Scientist: The target is a DinB-like domain-containing protein, with the sequence MNTLKILNRGHQSLVDVLNDLPDQNVDRGFVTGSWTVRDIIDHLGIYEDLQLEAFRKFLDPTIATPLLDEKARGSFSEFNQKQWEKDRSQDWKEVFGRYAAAHAGLEEIIEKISPELLAKQNASQWYGEGCSLEDIIAFNFGHKKHHTAQIKLFRQRNKI

The starting minibinder is MTKKEINKLLAEQTIARLDRGIAISTKILDDKNGKYADDEQFRQALRGVLAIYKEAREETAAAQ

Folding the sequences together gives this model.
């Protein structure tokens, strides 16, 4: 399935860039803006959960979507700040565990949806008109690759 | 279908998905009056995503 391959490519890029990164380095230094490695992984985990909510709502429109609802109330920047404040007390294992669980949830739900339904236009309001579930996974890929590149440069710059 | 014909079809499907991502991202970035017009953190991230889409599209097309 091409959609699952795209998701797993982004995921693998993230796993590879974190390979052999010592745990003490996830909180040391800013990768981008005021975000550490831990903050970026928390941010990616939040978006994995957001995207899982969008997929679940497509299959069952009656479910609650608290993350999507919160994001819809403001800008991406406002949403990101609120989630960062909310998650500040979580340790690295909690942060990565949440990301990994959300990623596994996306893998599982994508396998249950036919290619025709994954490609269906206007299946979600993630970015507006013409947004399919596949479009959400294309964003997921680009989003993970974007932050993976930032972490890679941070590691090179700091020789870690 | 031959293996070569299958691979070409899969590449065409990949290009179509990337083109949708490019179109959506470009539309959001060009919209000076939209919800995201003043959200520079998001716009900067989306420009990075857009560059990745374009690079992946070029690589996919060149392999054909």
């Amino acid at each position: 399935m091409n959609t699952l391959k795209i998701l797993n490519r982004g995921h693998q890029s993230l796993v590879d860039v974190l390979n052999d990164l010592p745990d003490q380095n996830v909180d040391r230094g800013f990768v981008t803006g005021s975000w550490t490695v831990r903050d970026i992984i928390d941010h990616l985990g939040i978006y994995e959960d957001l995207q899982l909510e969008a997929f679940r709502k497509f299959l069952d429109p009656t479910i609650a979507t608290p993350l999507l609802d919160e994001k819809a109330r403001g800008s991406f920047s406002e949403f990101n700040q609120k989630q960062w404040e909310k998650d500040r007390s979580q340790d690295w294992k909690e942060v990565f565990g949440r990301y990994a669980a959300a990623h596994a949830g996306l893998e599982e739900i994508i396998e249950k949806i036919s290619p025709e339904l994954l490609a269906k236009q206007n299946a979600s309001q993630w970015y507006g008109e013409g947004c399919s579930l596949e479009d959400i996974i294309a964003f997921n890929f680009g989003h993970k690759k974007h932050h993976t590149a930032q972490i890679k440069l941070f590691r090179q710059r700091n020789k870690i | 279908m031959t293996k070569k014909e299958i691979n070409k079809l899969l590449a065409e499907q990949t290009i179509a998905r990337l083109d949708r991502g490019i179109a959506i991202s470009t539309k959001i970035l060009d919209d000076k009056n939209g919800k995201y017009a003043d959200d520079e953190q998001f716009r900067q991230a989306l420009r990075g995503v857009l560059a990745i889409y374009k690079e992946a599209r070029e690589e996919t097309a060149a392999a054909q």

Colleague: All structures and shifts in binding here are computed, and none has been checked by measurement.

Scientist: Is Arg17His, in the binder's first helix, likely to harm binding? The start has no reliable pose to show what the arginine touches.

Colleague: Yes, likely harmful. The variant has no reliable pose either, so contacts cannot explain it.

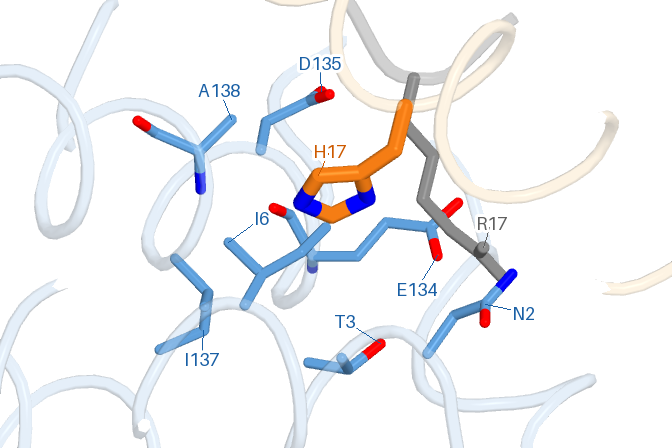
Arg17His near the target's Ile6 and Glu134, with the old side chain gray, the new one orange and target residues blue. In every panel, a dashed line is a polar contact in that particular model; some don't hold up in repeat predictions, and the text doesn't count them.

Scientist: Val49's contacts, in the binder's second helix, are equally unknown. Does Val49Glu attach better?

Colleague: No, it is predicted to attach less well. Its placement stays uncertain, though a charge may be unwelcome here.

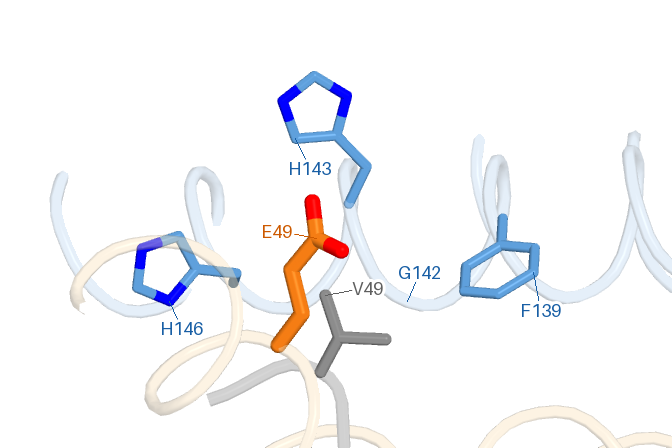
Val49Glu near the target's Phe139, Gly142 and His143.

Scientist: Does Phe42Glu/Tyr53Met hurt or help? Both are second-helix binder positions without known partners.

Colleague: It is predicted to hurt, and no dependable pose emerges. Two aromatic rings go at once, so neither swap can be singled out.

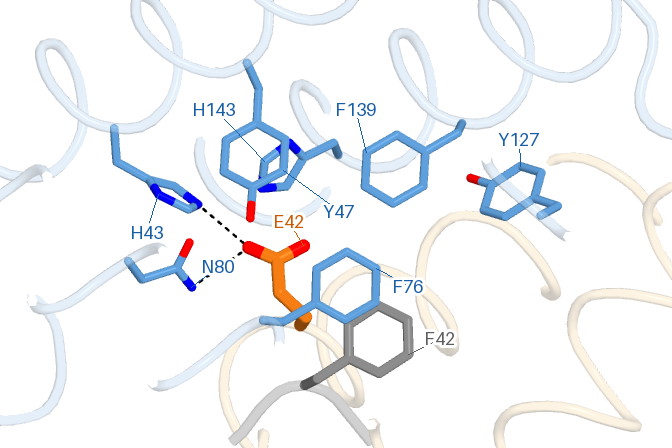
Phe42Glu near the target's Phe76, Tyr127 and Phe139.

Scientist: Is Tyr53Phe, at that same unplaced tyrosine, a gain, a loss or neutral?

Colleague: A large predicted gain, making it the incumbent. The binder now settles into a pose, with Phe53 against the target's helical Ala138 and Phe139. This greasy patch probably welcomes a ring but not the hydroxyl, which is costly to bury without a partner.

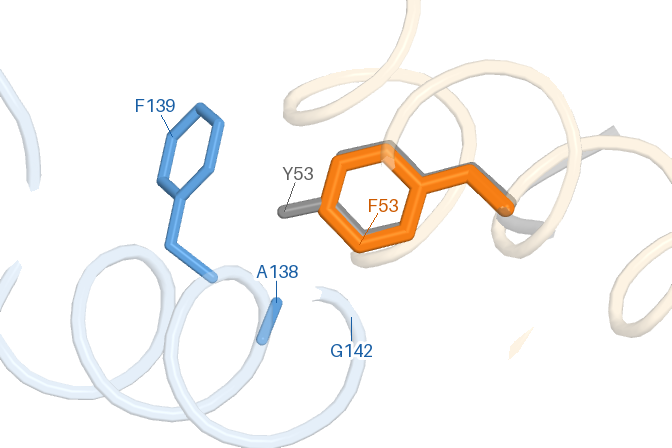
Tyr53Phe with the target's Ala138, Phe139 and Gly142.

Scientist: The binder's first-helix Arg20 forms salt bridges with the target's Glu134 and Asp135. Would Arg20Ile hurt its grip?

Colleague: Yes, predicted binding weakens sharply, and the pose becomes unreliable. Isoleucine cannot pair with those acids, which probably help orient the binder.

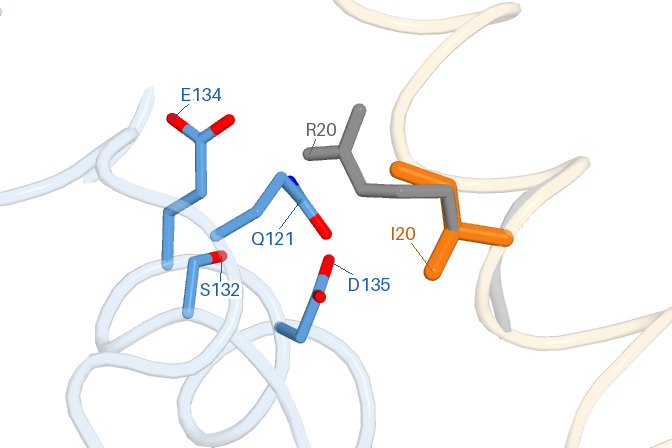
Arg20Ile overlaid on the incumbent's pose, with the target's Glu134 and Asp135.

Scientist: The binder's second-helix Gln41 touches and hydrogen-bonds to the target's Ser77. How does Gln41Glu compare with the incumbent?

Colleague: It is expected to bind about equally, so Gln41 stays. Glutamate keeps the hydrogen bond, suggesting that the serine accepts either partner.

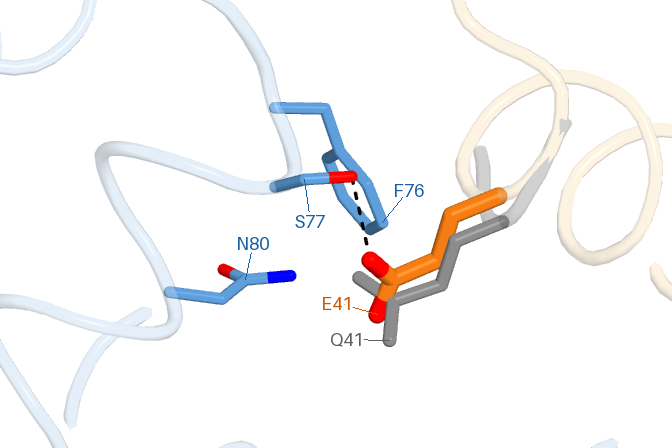
Gln41Glu with the target's Phe76, Ser77 and Asn80.

Scientist: The binder's Val49 rests against the target's Phe139 and Gly142. Is Val49Met likely to be harmful?

Colleague: No, likely very beneficial, and it becomes the incumbent. Met49 reaches the target's Tyr127, Gly142 and His143. A long, flexible, uncharged chain probably fills the space beside the glycine better. The binder's Leu10, Arg17 and Leu18 also gain contacts, although its Arg20 loses the bridge to the target's Glu134.

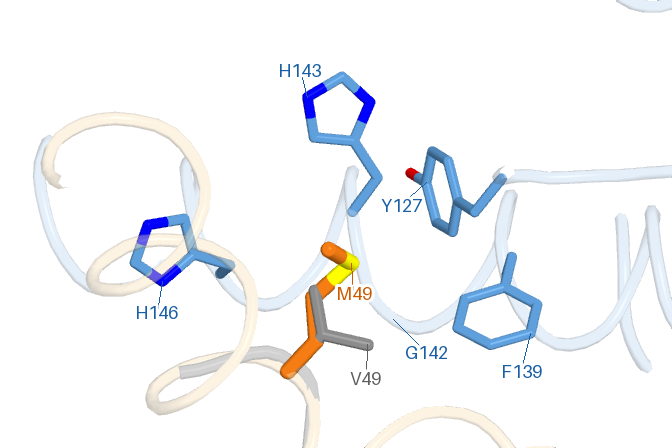
Val49Met with the target's Tyr127, Gly142 and His143.

Scientist: The binder's second-helix Ala45 only grazes the target's His146. Does Ala45Ser attach better?

Colleague: No, less well in the prediction. Serine grazes the same histidine, while the binder's Ile28 and Thr60 lose their holds on the target's Glu129 and Arg9. Nothing local explains that.

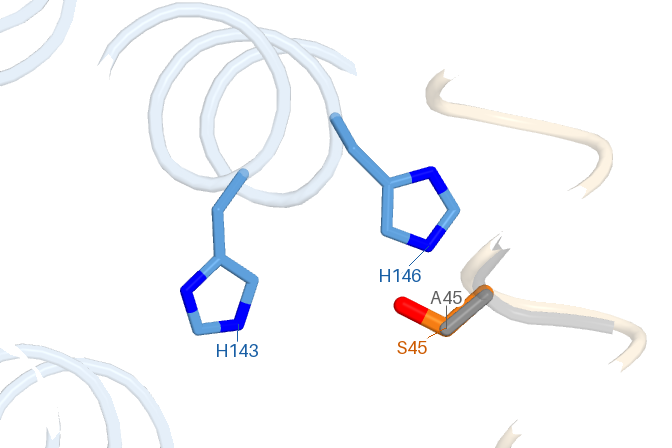
Ala45Ser with the target's His143 and His146.

Scientist: Does Ala45Leu, replacing that same lightly touching alanine, hurt or help?

Colleague: It is predicted to hurt. Leucine reaches the target's Phe76, His143 and His146, but the binder's Met49 trades the target's Tyr127 for Phe139, and first-helix contacts shift. The bulk may disturb a neighbor that already fits.

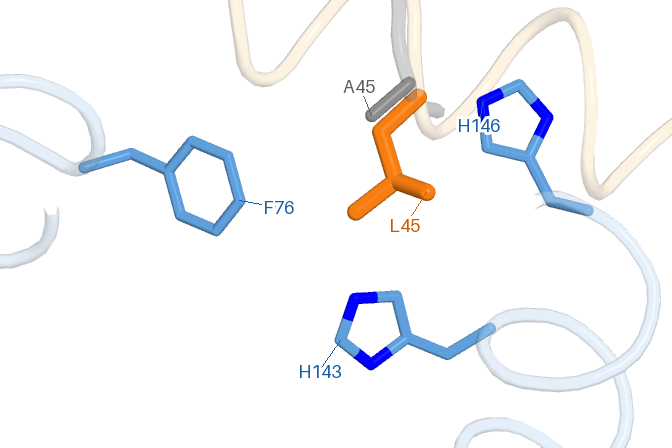
Ala45Leu with the target's Phe76, His143 and His146.

Scientist: The binder's first-helix Leu10 touches the target's Asn2 and Lys5, and its second-helix Ile52 touches the target's Phe141 and Lys145. Is Leu10Glu/Ile52Val a gain, a loss or neutral?

Colleague: A predicted gain, and both swaps enter the incumbent. Glu10 adds hydrogen bonds to the target's Asn2, one involving backbone, while Val52 keeps isoleucine's partners and adds the target's His146. Glutamate plausibly suits that polar helix end, but the credit cannot be divided.

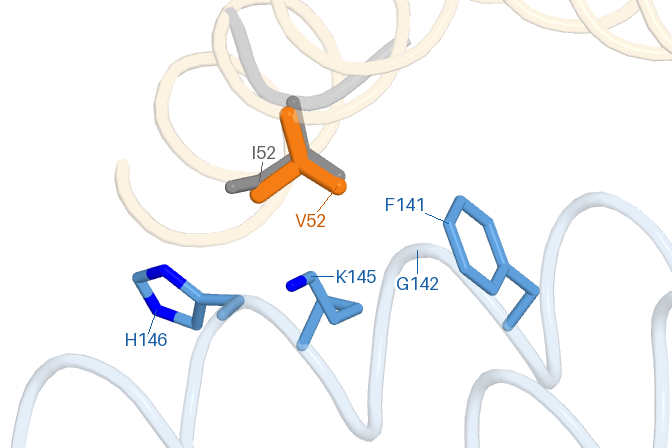
Ile52Val with the target's Phe141, Lys145 and His146.

Scientist: The binder's second-helix Ala56 lies against the target's Phe141. Would Ala56Gln hurt its grip?

Colleague: No, predicted binding holds steady, and alanine stays. Glutamine still meets Phe141. The binder's Gln41 gains a hydrogen bond while its Glu59 loses a salt bridge, so gains and losses may cancel.

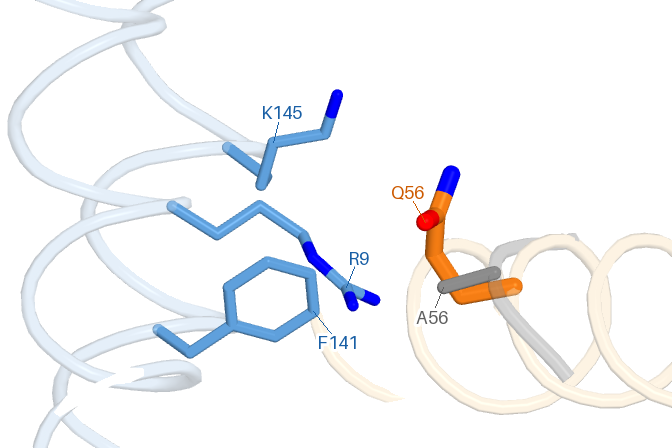
Ala56Gln with the target's Arg9, Phe141 and Lys145.

Scientist: In the binder's loop, Asp39 hydrogen-bonds to the target's Ser77 and to the backbone of Phe76 and Ser77. How does Asp39Tyr compare?

Colleague: It is expected to bind more weakly. Tyrosine merely leans on the target's Ser75. Aspartate probably caps the start of that target helix, accepting hydrogen bonds from exposed backbone amides, which a bulky ring cannot easily imitate.

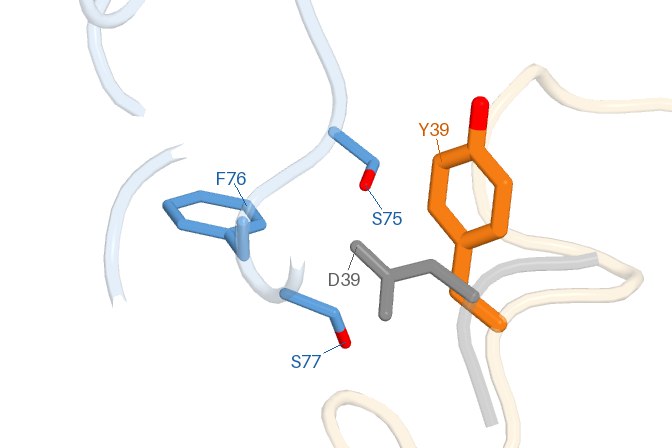
Asp39Tyr with the target's Ser75, Phe76 and Ser77.

Scientist: The binder's first-helix Thr14 hydrogen-bonds to the target's Asn2. Is Thr14Gly likely to be harmful?

Colleague: Yes, likely harmful. Glycine makes no lasting contact, and the binder's Glu10 also lets go of the target's Asn2 and Lys5. The two positions probably work together, and glycine may loosen the helix too.

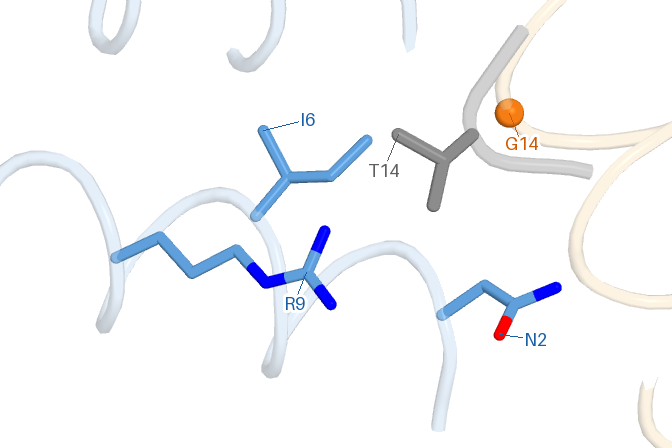
Thr14Gly with the target's Asn2, Ile6 and Arg9.

Scientist: The binder's Arg20 now touches the target's Asp135 and forms a salt bridge with it. Does Arg20His attach better?

Colleague: No, it is modelled as attaching less well. Histidine hydrogen-bonds to Asp135, but being shorter and mostly neutral, it is probably a poor substitute for the charge pair.

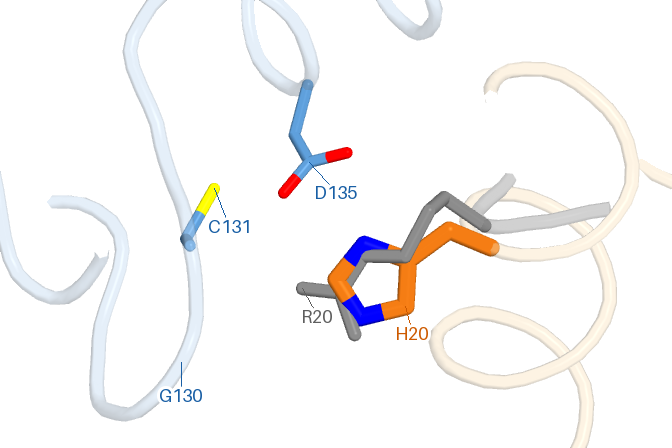
Arg20His with the target's Gly130, Cys131 and Asp135.

Scientist: Does Arg20Phe, at that same bridging arginine, hurt or help?

Colleague: It hurts in the prediction. The ring lies against the target's Cys131, Asp135 and Phe139, and the binder's Arg17 takes over the bridge, but its Glu10 and Gln13 lose interactions with the target's Asn2. Extra packing apparently cannot replace arginine here.

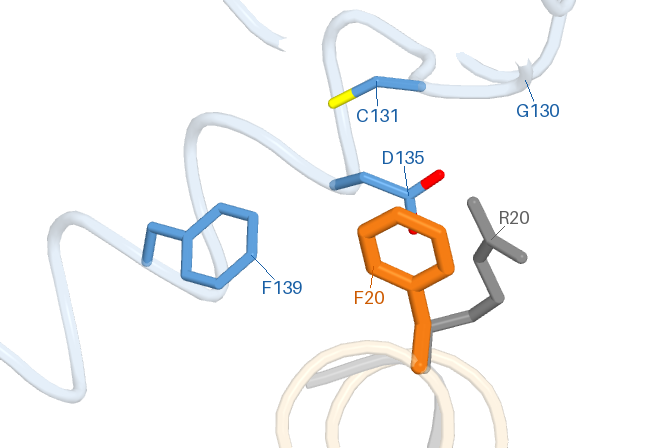
Arg20Phe with the target's Cys131, Asp135 and Phe139.

Scientist: Is Arg20Leu/Gln41Glu a gain, a loss or neutral? The old residues hold the target's Asp135 and Ser77, respectively.

Colleague: A large predicted loss, with no trustworthy pose. Gln41Glu alone is neutral on an earlier incumbent, so suspicion falls on Arg20Leu, echoing the isoleucine result.

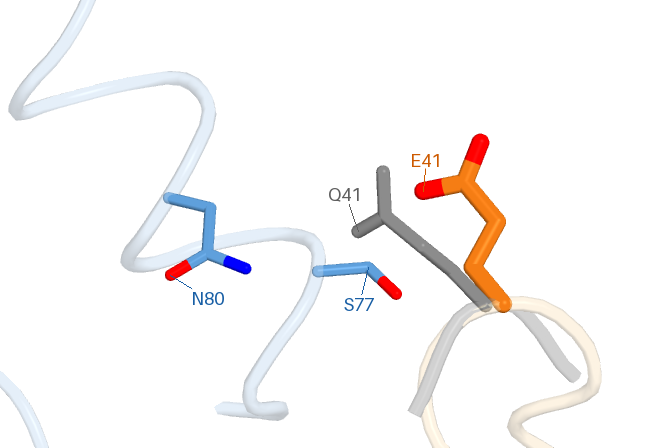
Gln41Glu overlaid on the incumbent's pose, with the target's Ser77 and Asn80.

Scientist: The binder's Val52 touches the target's Phe141, Lys145 and His146. Would Val52Lys hurt its grip?

Colleague: No, predicted binding holds steady, and valine stays. Lysine touches only Lys145 of the three, while the binder's Met49 picks up His146. The position may be exposed enough for the charge to point into water.

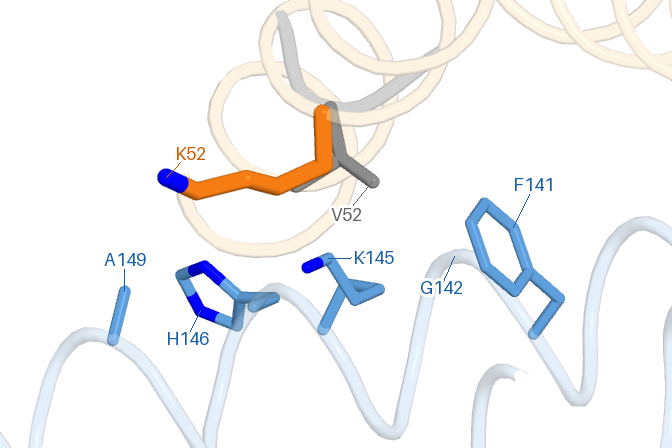
Val52Lys with the target's Phe141, Lys145 and His146.

Scientist: The binder's Ala45 still just brushes the target's His146. How does Ala45Ser compare on this incumbent?

Colleague: It is expected to bind about equally, so alanine stays. Serine brushes His146 too, and the binder's Arg20 gains a hydrogen bond to the backbone of the target's Gly130. Given the earlier loss, this swap's effect seems to depend on the surrounding sequence.

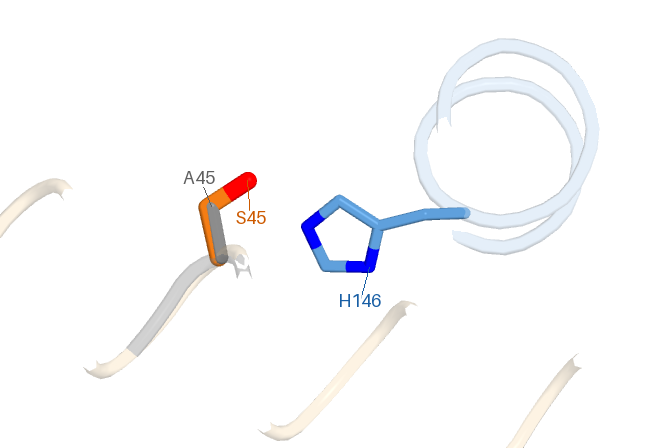
Ala45Ser with the target's His146.

Scientist: The binder's first-helix Ser25 and second-helix Leu46 each skim the target's Phe139. Is Ser25Glu/Leu46Met likely to be harmful?

Colleague: Yes, likely harmful. Glu25 skims the target's Tyr127, and Met46 its Phe139. Despite some gains elsewhere, the binder's Ile24 and Phe42 lose contact with those aromatics. The helices may shift, but neither swap is isolated.

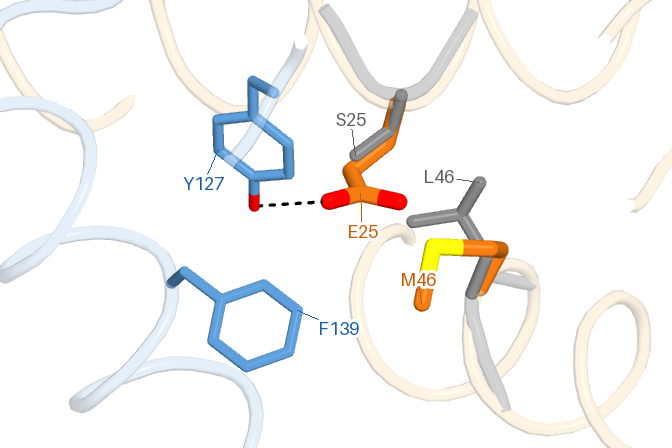
Ser25Glu/Leu46Met with the target's Tyr127 and Phe139.

Scientist: Which design is best overall?

Colleague: The one carrying Leu10Glu/Val49Met/Ile52Val/Tyr53Phe, with a confidently modelled interface and far better predicted binding than the start: MTKKEINKLEAEQTIARLDRGIAISTKILDDKNGKYADDEQFRQALRGMLAVFKEAREETAAAQ

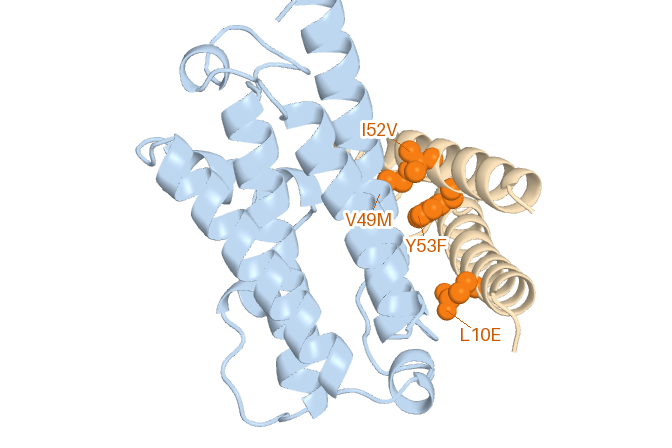
The final complex, with the target pale blue, the binder pale orange and side chains that differ from the start as orange spheres.

Scientist: What does this target want from a binder?

Colleague: The predictions favor a nonpolar center against the target helix running from Ala138 to His143, with a hydroxyl-free ring at binder position 53 and a long, flexible chain at 49. Around it they favor specific polar partners: the binder's Arg20 for the target's Asp135, its Asp39 for the backbone at the target's Phe76 and Ser77, and its Thr14, probably aided by Glu10, for the target's Asn2.

Binder positions 41, 52 and 56 each tolerate the polar replacement tried alone, while 45 seems best kept small. The predictions disfavor glutamate at 49, glycine at 14, tyrosine at 39 and, above all, an aliphatic side chain at 20, even where a swap elsewhere might seem to offer more surface to pack against.